# Editing a nanobody against the terminase small subunit

The surface this nanobody covers on the terminase small subunit is mostly one helix, where a run of negatively charged glutamates lies beside a strip of valine and leucine. The end of a neighbouring helix and nearby loop residues complete the patch.

Target sequence: MSDQKKISEPVTGVELEVIEELAEGNFAPSQIALSLRRDKRSFMHLWRDPKSAVRLAYERGRLEIEKTKVNQLITKIEGGSETAIQIHDKHTELQRFEDIKKTIFSFE

Starting nanobody: EVQLVESGGGLVQPGGSLRLSCAASGFNFSILSMSWVRQAPGKGLEWIGRIKFNGITDYNPSLKSLVTISRDNSKNTLYLQMNSLRAEDTATYYCAKPSRRANPDRLSRSDFYYWGQGTTVTVSS

The predicted pose of the binder on its target:
């Protein structure tokens, strides 16, 4: 069985789970393609499509790590940490700026 | 073909310890999160815990003092160490590949991509 046939097959549900998990771990898309043993060029083409299942799984994984960070900060804020409050305030400002940038530059 | 084969089950006395193994083949084990799940006779599925590809674990809070999940990616093997076993720990134990969307409080078999055949643990004096 040729490697090219496996490389070109549709992305499976298990592979989408791996994409999401590795994206949560901050792995680059090219590293994820390598881990899945997929052709890098074909995988990156899918990843660059904002509506593909690959891209959506990647974005879900990146959101999950951000949610985890915020949850840890909220826990420390509830315990009275002034440093955690300052970090959360700073992240809120940076997130608003990034959202504005994404709105302006959504036409990649 | 994907296979998960559990082993190490058997009869053990209350207070004893047991180590279960799960041999994986037919997929790239080293990049997958894996779970242990058990089902006591006549009962629903109970989630024991999950181990991520990098070794980080999450456990069912009611079991976390009694169990340890580990993996050896070079041997494609998942382990479950159980200590201080009680009669209520009598069950069939499965290794499985969970969906990230599975709710551990309301598990069904459709929440998993791959299942093993199970290994039975009986805790009896």
């Amino acid at each position: 069985m040729s490697d090219q046939k496996k490389i070109s097959e549709p992305v499976t549900g298990v592979e989408l789970e791996v994409i999401e998990e590795l994206a949560e771990g901050n792995f680059a898309p090219s590293q994820i393609a390598l881990s899945l043993r997929r052709d890098k060029r074909s995988f990156m083409h899918l990843w660059r499509d904002p509506k593909s299942a690959v891209r959506l799984a990647y974005e879900r994984g990146r959101l999950e790590i951000e949610k985890t960070k915020v949850n840890q900060l909220i826990t420390k804020i509830e315990g009275g940490s002034e440093t955690a409050i300052q970090i959360h305030d700073k992240h809120t400002e940076l997130q608003r700026f990034e959202d504005i940038k994404k709105t302006i530059f959504s036409f990649e | 073909e994907v296979q998960l084969v559990e082993s190490g089950g058997g009869l053990v006395q209350p207070g004893g310890s047991l180590r279960l193994s799960c041999a994986a083949s037919g997929f790239n084990f080293s990049i997958l999160s894996m779970s242990w799940v058990r089902q006591a006779p006549g009962k629903g599925l109970e989630w024991i815990g999950r181990i991520k590809f990098n070794g980080i674990t999450d456990y069912n809070p009611s079991l976390k003092s009694l169990v340890t999940i580990s993996r050896d990616n070079s041997k494609n093997t998942l382990y479950l160490q159980m200590n201080s076993l009680r009669a209520e720990d009598t069950a069939t134990y499965y290794c499985a590949k969970p969906s990230r969307r599975a709710n551990p409080d309301r598990l069904s078999r459709s929440d998993f991509y791959y299942w093993g055949q199970g290994t039975t643990v009986t805790v009896s004096s």

Every structure and effect here comes from a model's prediction of the interface, not from measurement. Residues are numbered sequentially along each chain, rather than by an antibody scheme, and CDR1, CDR2 and CDR3 are the nanobody's binding loops. All edits are in the nanobody. Each variant is made from and compared with the current lead, initially the starting design.

## 1. Lys52 and Ser110

This variant has asparagine in place of Lys52 in CDR2 and glutamate in place of Ser110 in CDR3. The lysine only grazes target Glu21, and the serine has no lasting contact.

One would expect it to bind more weakly than the current lead. Its position on the target is uncertain. Both edits make the binder more negative, which may suit this acidic surface poorly.

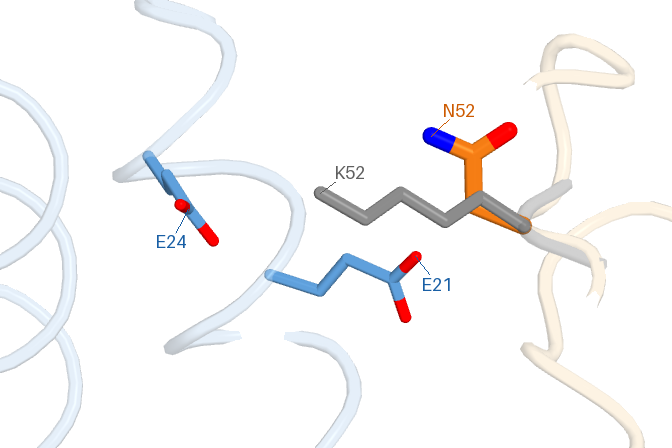
Asparagine (orange) in place of Lys52 (gray), overlaid on the earlier pose beside target Glu21 and Glu24 (blue). Each close-up shows one of several predicted models, with close polar atoms joined by dashes; the text follows the consensus of the predictions, so the two can differ.

## 2. Arg100

Here CDR3 takes tyrosine in place of Arg100. The arginine lies against target Glu17, Glu20 and Glu21, forms salt bridges with Glu20 and Glu24, and hydrogen-bonds to Glu17 through its backbone.

The variant is predicted to associate far less readily than the current lead. No reliable arrangement emerges, but a neutral ring cannot form those salt bridges, a likely reason for the loss.

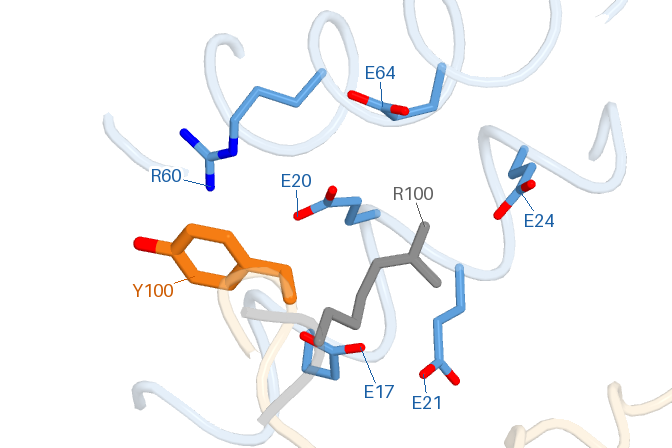
Tyrosine in place of Arg100, near target Glu17, Glu20, Glu21 and Glu24.

## 3. Ile31, Phe53, Ser99 and Tyr113

Leucine goes in place of Ile31, threonine in place of Phe53, tyrosine in place of Ser99 and leucine in place of Tyr113. Ile31 in CDR1 meets target Val18 and Ser35, and Phe53 in CDR2 meets Glu21 and Leu22. In CDR3, Ser99 brushes target Glu17, while Tyr113 covers Gly13, Val14 and Glu17.

Predicted affinity comes out behind the current lead. The contacts are unresolved. Removing two interface rings could cost packing, though no single edit can be blamed.

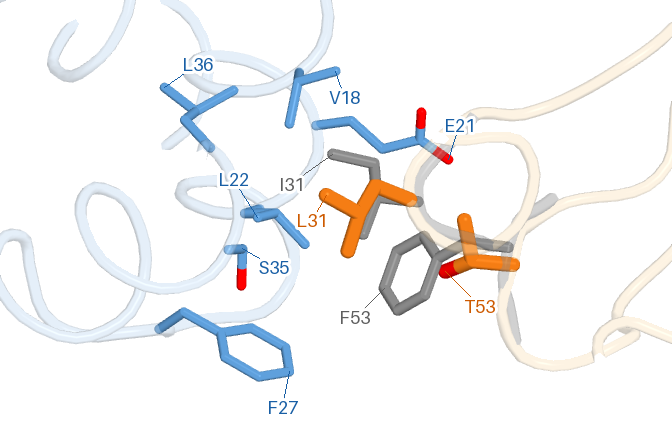
Leucine in place of Ile31 and threonine in place of Phe53, overlaid on the earlier pose near target Val18, Glu21, Leu22 and Ser35.

## 4. Arg100

Next comes lysine in place of Arg100, the salt-bridge partner of target Glu20 and Glu24.

The edit weakens modelled binding, though less than tyrosine does, and leaves the pose in doubt. Charge alone seems insufficient: arginine's broad, forked tip may bridge two carboxylates better than lysine's single amine.

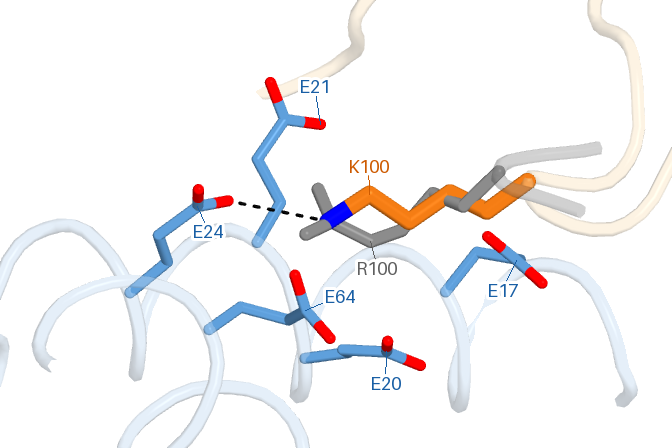
Lysine in place of Arg100, near target Glu17, Glu20, Glu21 and Glu24.

## 5. Phe53 and Pro98

This variant carries methionine in place of Phe53 and asparagine in place of Pro98. The ring rests on target Glu21 and Leu22, and the CDR3 proline skims Glu17.

One would expect it to bind about as tightly as the current lead, which stays unchanged. Met53 keeps the contact with target Leu22 but not Glu21, and Asn98 remains marginal. A flexible hydrophobic chain can apparently do much of the ring's job.

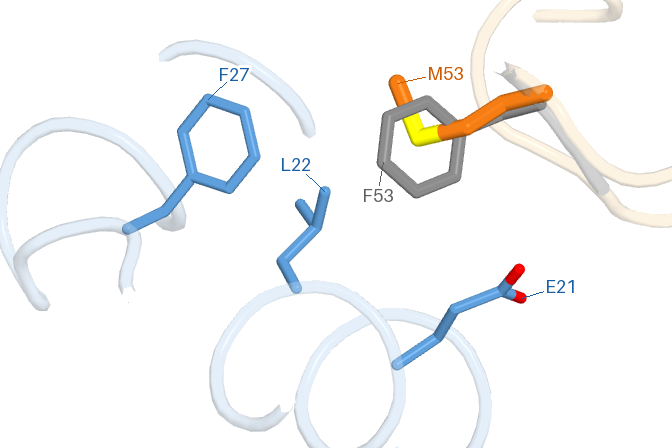
Methionine in place of Phe53, beside target Glu21, Leu22 and Phe27.

## 6. Lys52

The edit is tyrosine in place of Lys52, which sits just within reach of target Glu21.

The variant is computed to associate much less readily, with no dependable pose. So faint a contact does not explain so large a loss; the missing charge or the ring's bulk might.

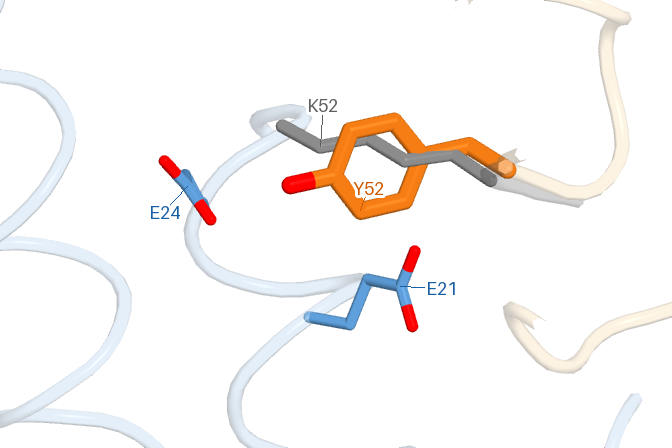
Tyrosine in place of Lys52, overlaid on the earlier pose near target Glu21 and Glu24.

## 7. Leu32 and Ser33

CDR1 takes valine in place of Leu32 and aspartate in place of Ser33. The leucine touches target Val14, and the serine hydrogen-bonds to target Glu21.

Predicted affinity falls far behind the current lead, and the binder's placement is unclear. Aspartate could repel Glu21 and the shorter valine might miss Val14, but their effects cannot be separated.

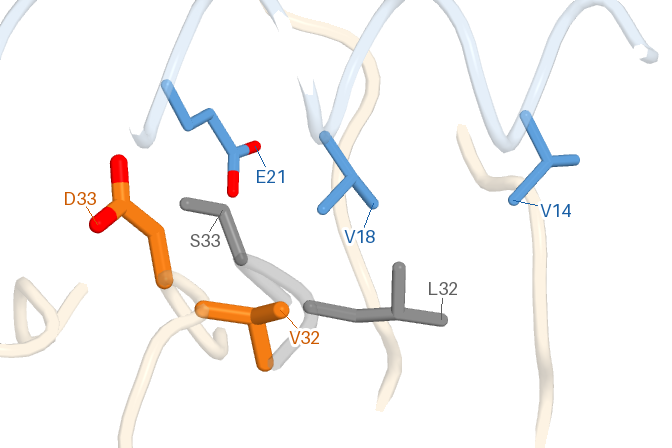
Valine in place of Leu32 and aspartate in place of Ser33, near target Val14, Val18 and Glu21.

## 8. Ile31

Threonine goes in place of Ile31, which nestles against target Val18 and Ser35.

The edit weakens predicted binding. The new contacts are uncertain, but threonine is smaller and more polar, so it probably covers the hydrophobic Val18 less well.

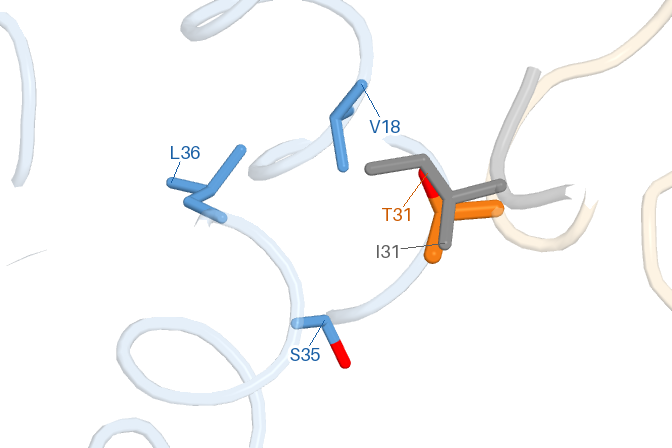
Threonine in place of Ile31, beside target Val18, Ser35 and Leu36.

## 9. Ser99

This variant has threonine in place of Ser99, at the fringe of target Glu17.

One would expect it to bind more weakly than the current lead. Threonine keeps the hydroxyl and adds a methyl group that may crowd the loop, although there is no trustworthy pose to confirm this.

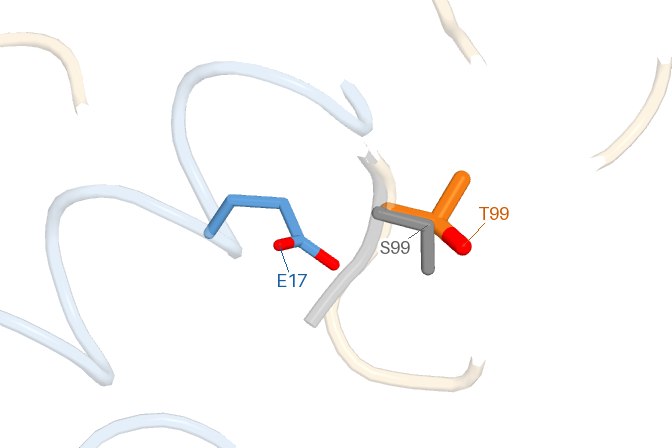
Threonine in place of Ser99, overlaid on the earlier pose beside target Glu17.

## 10. Asn28, Phe53, Ser99 and Tyr114

The edits are tyrosine in place of Asn28, asparagine in place of Phe53, lysine in place of Ser99 and tryptophan in place of Tyr114. Asn28 in CDR1 hydrogen-bonds to the backbone of target Ser35. Phe53 meets target Glu21 and Leu22, Ser99 grazes Glu17, and Tyr114 in CDR3 touches Val14.

The variant is predicted to associate far less readily. With all three loops altered and no settled pose, the cause remains open.

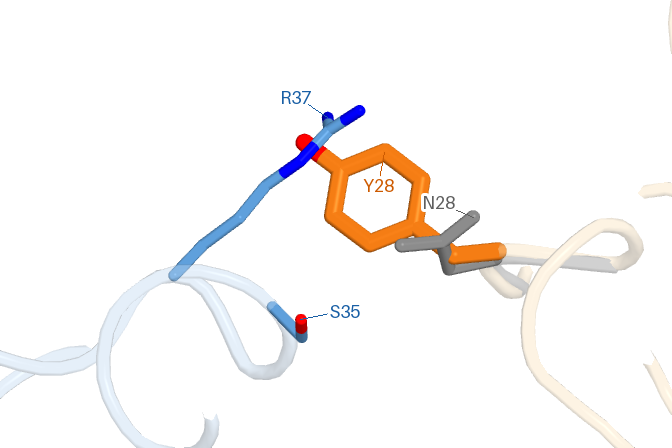
Tyrosine in place of Asn28, overlaid on the earlier pose near target Ser35 and Arg37.

## 11. Phe53 and Tyr113

Tyrosine in place of Phe53 adds a hydroxyl, and phenylalanine in place of Tyr113 removes one. Phe53 rests on target Glu21 and Leu22. Tyr113 covers target Gly13, Val14 and Glu17, hydrogen-bonding to the last.

Predicted affinity comes out ahead, and this variant becomes the current lead. Tyr53 keeps both contacts and also reaches target Phe27. Phe113 keeps its packing without the hydrogen bond, while binder Leu32 loses target Val14. Broader coverage at position 53 may help, but either edit could carry the gain.

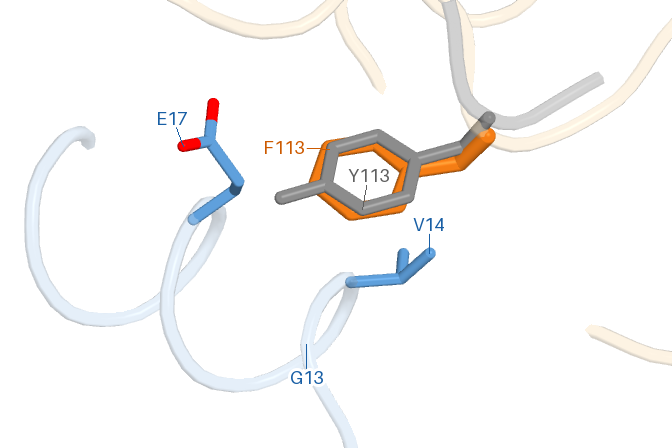
Phenylalanine in place of Tyr113, against target Gly13, Val14 and Glu17.

## 12. Arg101

CDR3 takes tyrosine in place of Arg101. The arginine forms a salt bridge with target Glu20 and also lies near target Arg60.

The edit strengthens predicted binding and joins the current lead. Tyr101 lies against target Glu17 and Glu20 and hydrogen-bonds to Glu20. Binder Lys97 now touches target Val14, and binder Ser99 hydrogen-bonds to Glu17. The neutral ring plausibly avoids repulsion from Arg60 while still engaging Glu20.

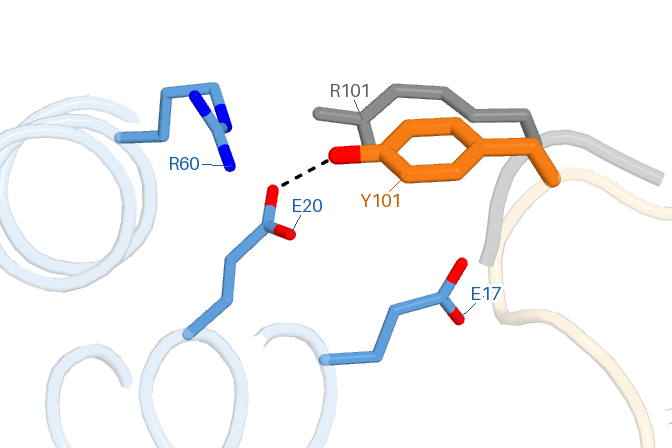
Tyrosine in place of Arg101, near target Glu17, Glu20 and Arg60.

## 13. Phe113

Tyrosine in place of Phe113 restores the starting residue over target Gly13, Val14 and Glu17.

One would expect weaker binding than with the current lead. The hydrogen bond to Glu17 returns, but binder Phe27, Lys97 and Tyr101 lose their packing against target Glu15, Val14 and Glu17, respectively. In this setting, accommodating the hydroxyl may cost more than the bond repays.

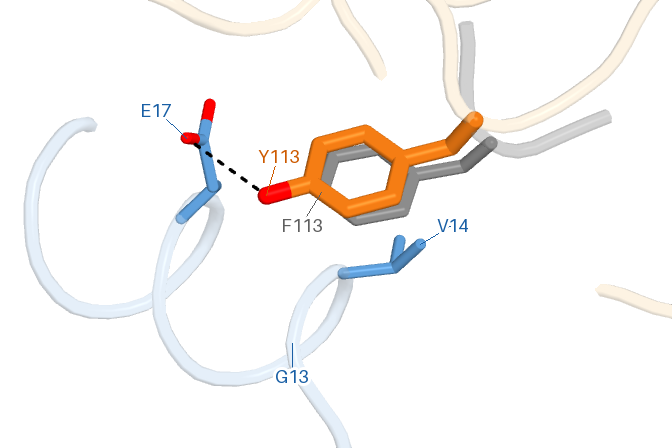
Tyrosine in place of Phe113, against target Gly13, Val14 and Glu17.

## 14. Tyr53, Arg100, Tyr101 and Tyr114

This variant has phenylalanine in place of Tyr53, histidine in place of Arg100, leucine in place of Tyr101 and valine in place of Tyr114. Tyr53 covers target Glu21, Leu22 and Phe27, Arg100 and Tyr101 engage the glutamates, and Tyr114 touches target Val14.

It is modelled to associate far less readily, and cannot be placed reliably. Losing arginine's charge and Tyr101's hydroxyl could both contribute, though neither is isolated here.

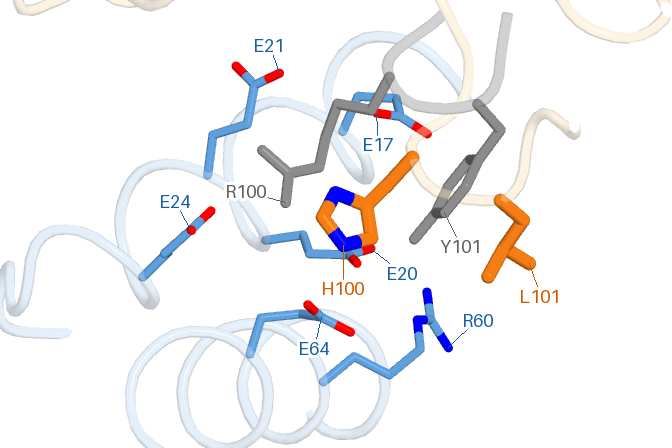
Histidine in place of Arg100 and leucine in place of Tyr101, near target Glu17, Glu20, Glu24 and Arg60.

## 15. Ser99 and Tyr114

Arginine goes in place of Ser99, now hydrogen-bonded to target Glu17, and glutamate in place of Tyr114, a neighbour of target Val14.

Computed affinity comes out far behind the current lead, with the contacts unresolved. Arginine may be too large here despite its complementary charge, and glutamate is probably a poor partner for valine.

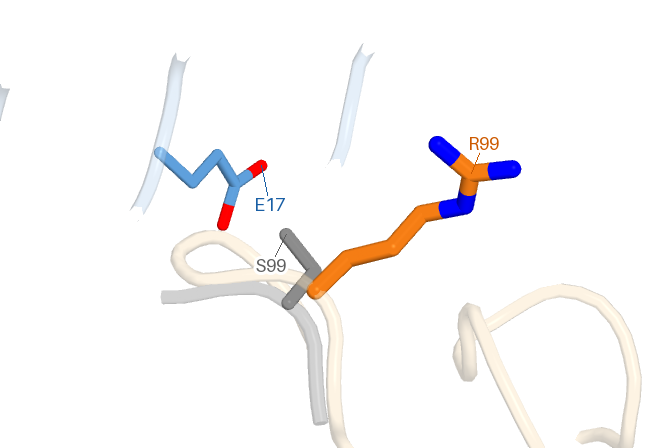
Arginine in place of Ser99, overlaid on the earlier pose beside target Glu17.

## 16. Arg100 and Phe113

The edits are serine in place of Arg100 and tyrosine in place of Phe113. The arginine bridges target Glu20 and Glu24, and the phenylalanine covers target Gly13, Val14 and Glu17.

Together they greatly weaken predicted binding. Both new residues hydrogen-bond to Glu17, but the salt bridges vanish, and binder Tyr101 loses its bond to Glu20 and its packing against Glu17. Tyr113 alone costs less, so removing the arginine likely explains the further drop.

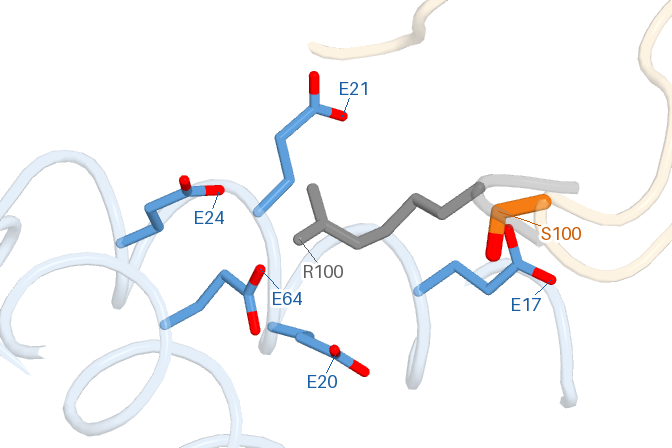
Serine in place of Arg100, near target Glu17, Glu20, Glu21 and Glu24.

## 17. Asn28

CDR1 takes glutamine in place of Asn28, which hydrogen-bonds to the backbone of target Ser35 and leans on target Arg37.

One would expect this variant to bind far more weakly. Gln28 keeps the Arg37 contact but loses the hydrogen bond. Binder Leu32 regains target Val14, while binder Phe27, Ile31 and Lys97 lose target Glu15, Leu36 and Val14, respectively. One extra methylene seems to misplace the amide and shift the surrounding fit.

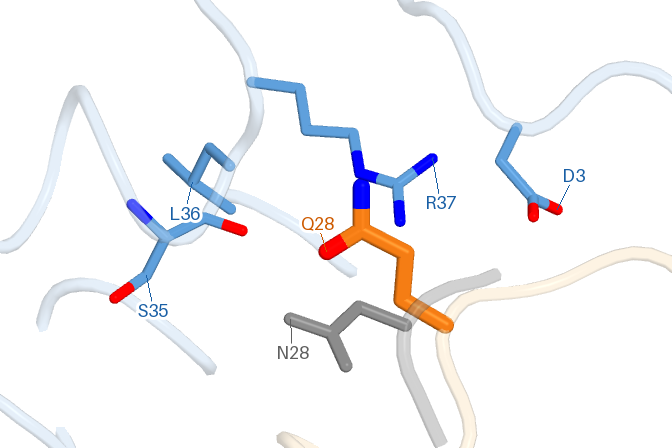
Glutamine in place of Asn28, near target Ser35, Leu36 and Arg37.

## 18. Ser99

The edit is alanine in place of Ser99, a hydrogen-bond partner of target Glu17.

The variant is predicted to associate less readily than the current lead. Ala99 hardly reaches Glu17, and binder Tyr101 no longer rests against that glutamate. The serine hydroxyl may help hold this stretch of CDR3 in position.

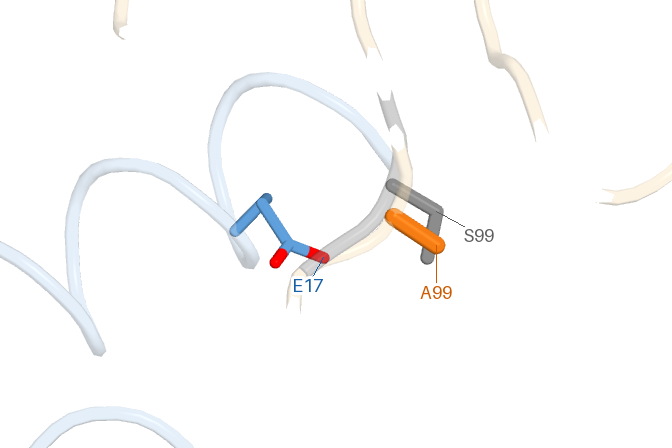
Alanine in place of Ser99, beside target Glu17.

## 19. Leu32, Lys52, Pro98 and Phe113

This variant has tyrosine in place of Leu32, arginine in place of Lys52, isoleucine in place of Pro98 and tyrosine in place of Phe113. The first three old residues only brush target Val18, Glu21 and Glu17, respectively. Phe113 covers target Gly13, Val14 and Glu17.

Predicted affinity comes out ahead, and all four edits enter the current lead. Tyr32 settles against Val18, Arg52 still only brushes Glu21, Ile98 has no persistent contact, and Tyr113 hydrogen-bonds to Glu17. Binder Phe27 and Arg100 lose their packing against target Glu15 and Glu21, respectively. Since Tyr113 alone is unfavorable, the other edits presumably offset or accommodate it. Tyr32's packing is a plausible contributor, but is never tested alone.

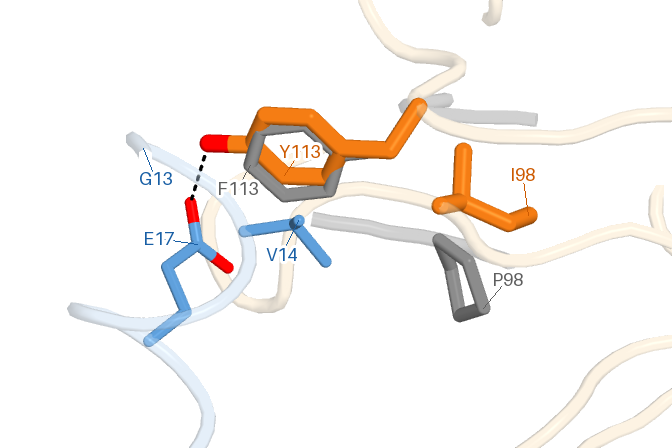
Tyrosine in place of Phe113 and isoleucine in place of Pro98, near target Gly13, Val14 and Glu17.

## What this target wants from a binder

Variant 19 is the best design overall, differing from the start by Tyr32, Arg52, Tyr53, Ile98 and Tyr101. It is predicted to bind far better than the starting nanobody, with moderate confidence in the modelled interface.

Final nanobody: EVQLVESGGGLVQPGGSLRLSCAASGFNFSIYSMSWVRQAPGKGLEWIGRIRYNGITDYNPSLKSLVTISRDNSKNTLYLQMNSLRAEDTATYYCAKISRYANPDRLSRSDFYYWGQGTTVTVSS

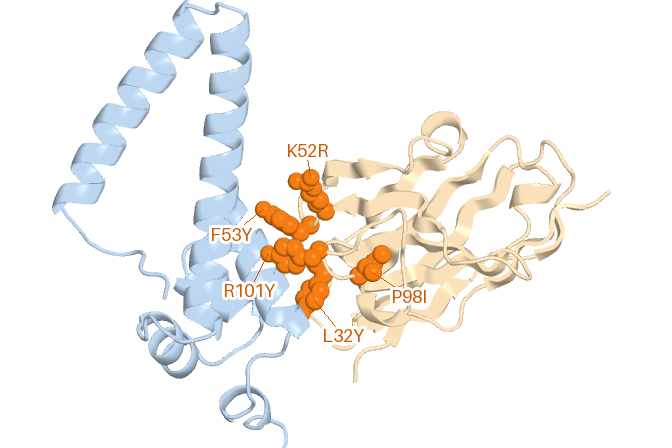
The final complex, with the target pale blue, the binder pale orange and side chains that differ from the start as orange spheres.

The predictions favor a CDR3 fitted closely to the target's glutamates. That means arginine at binder position 100 to bridge Glu20 and Glu24, a small serine at 99 to bond with Glu17, and a neutral tyrosine at 101, where target Arg60 is close.

Along the hydrophobic strip, they favor binder Ile31 over target Val18, aromatic rings at 113 and 114 over Val14, and a sizeable, largely nonpolar side chain at 53 against Leu22. The best design also has Tyr32 on Val18, and the value of a hydroxyl at 113 may depend on the other edits. Among the binder's polar residues, the predictions support keeping the short Asn28 for the backbone of target Ser35, Ser33 for target Glu21, and a positive charge at 52.

They argue against adding acidic residues, enlarging position 99, making position 31 polar or replacing Arg100. Even conservative edits, such as glutamine at 28 or lysine at 100, are predicted to weaken binding, which suggests that a side chain's length and shape matter here alongside its charge.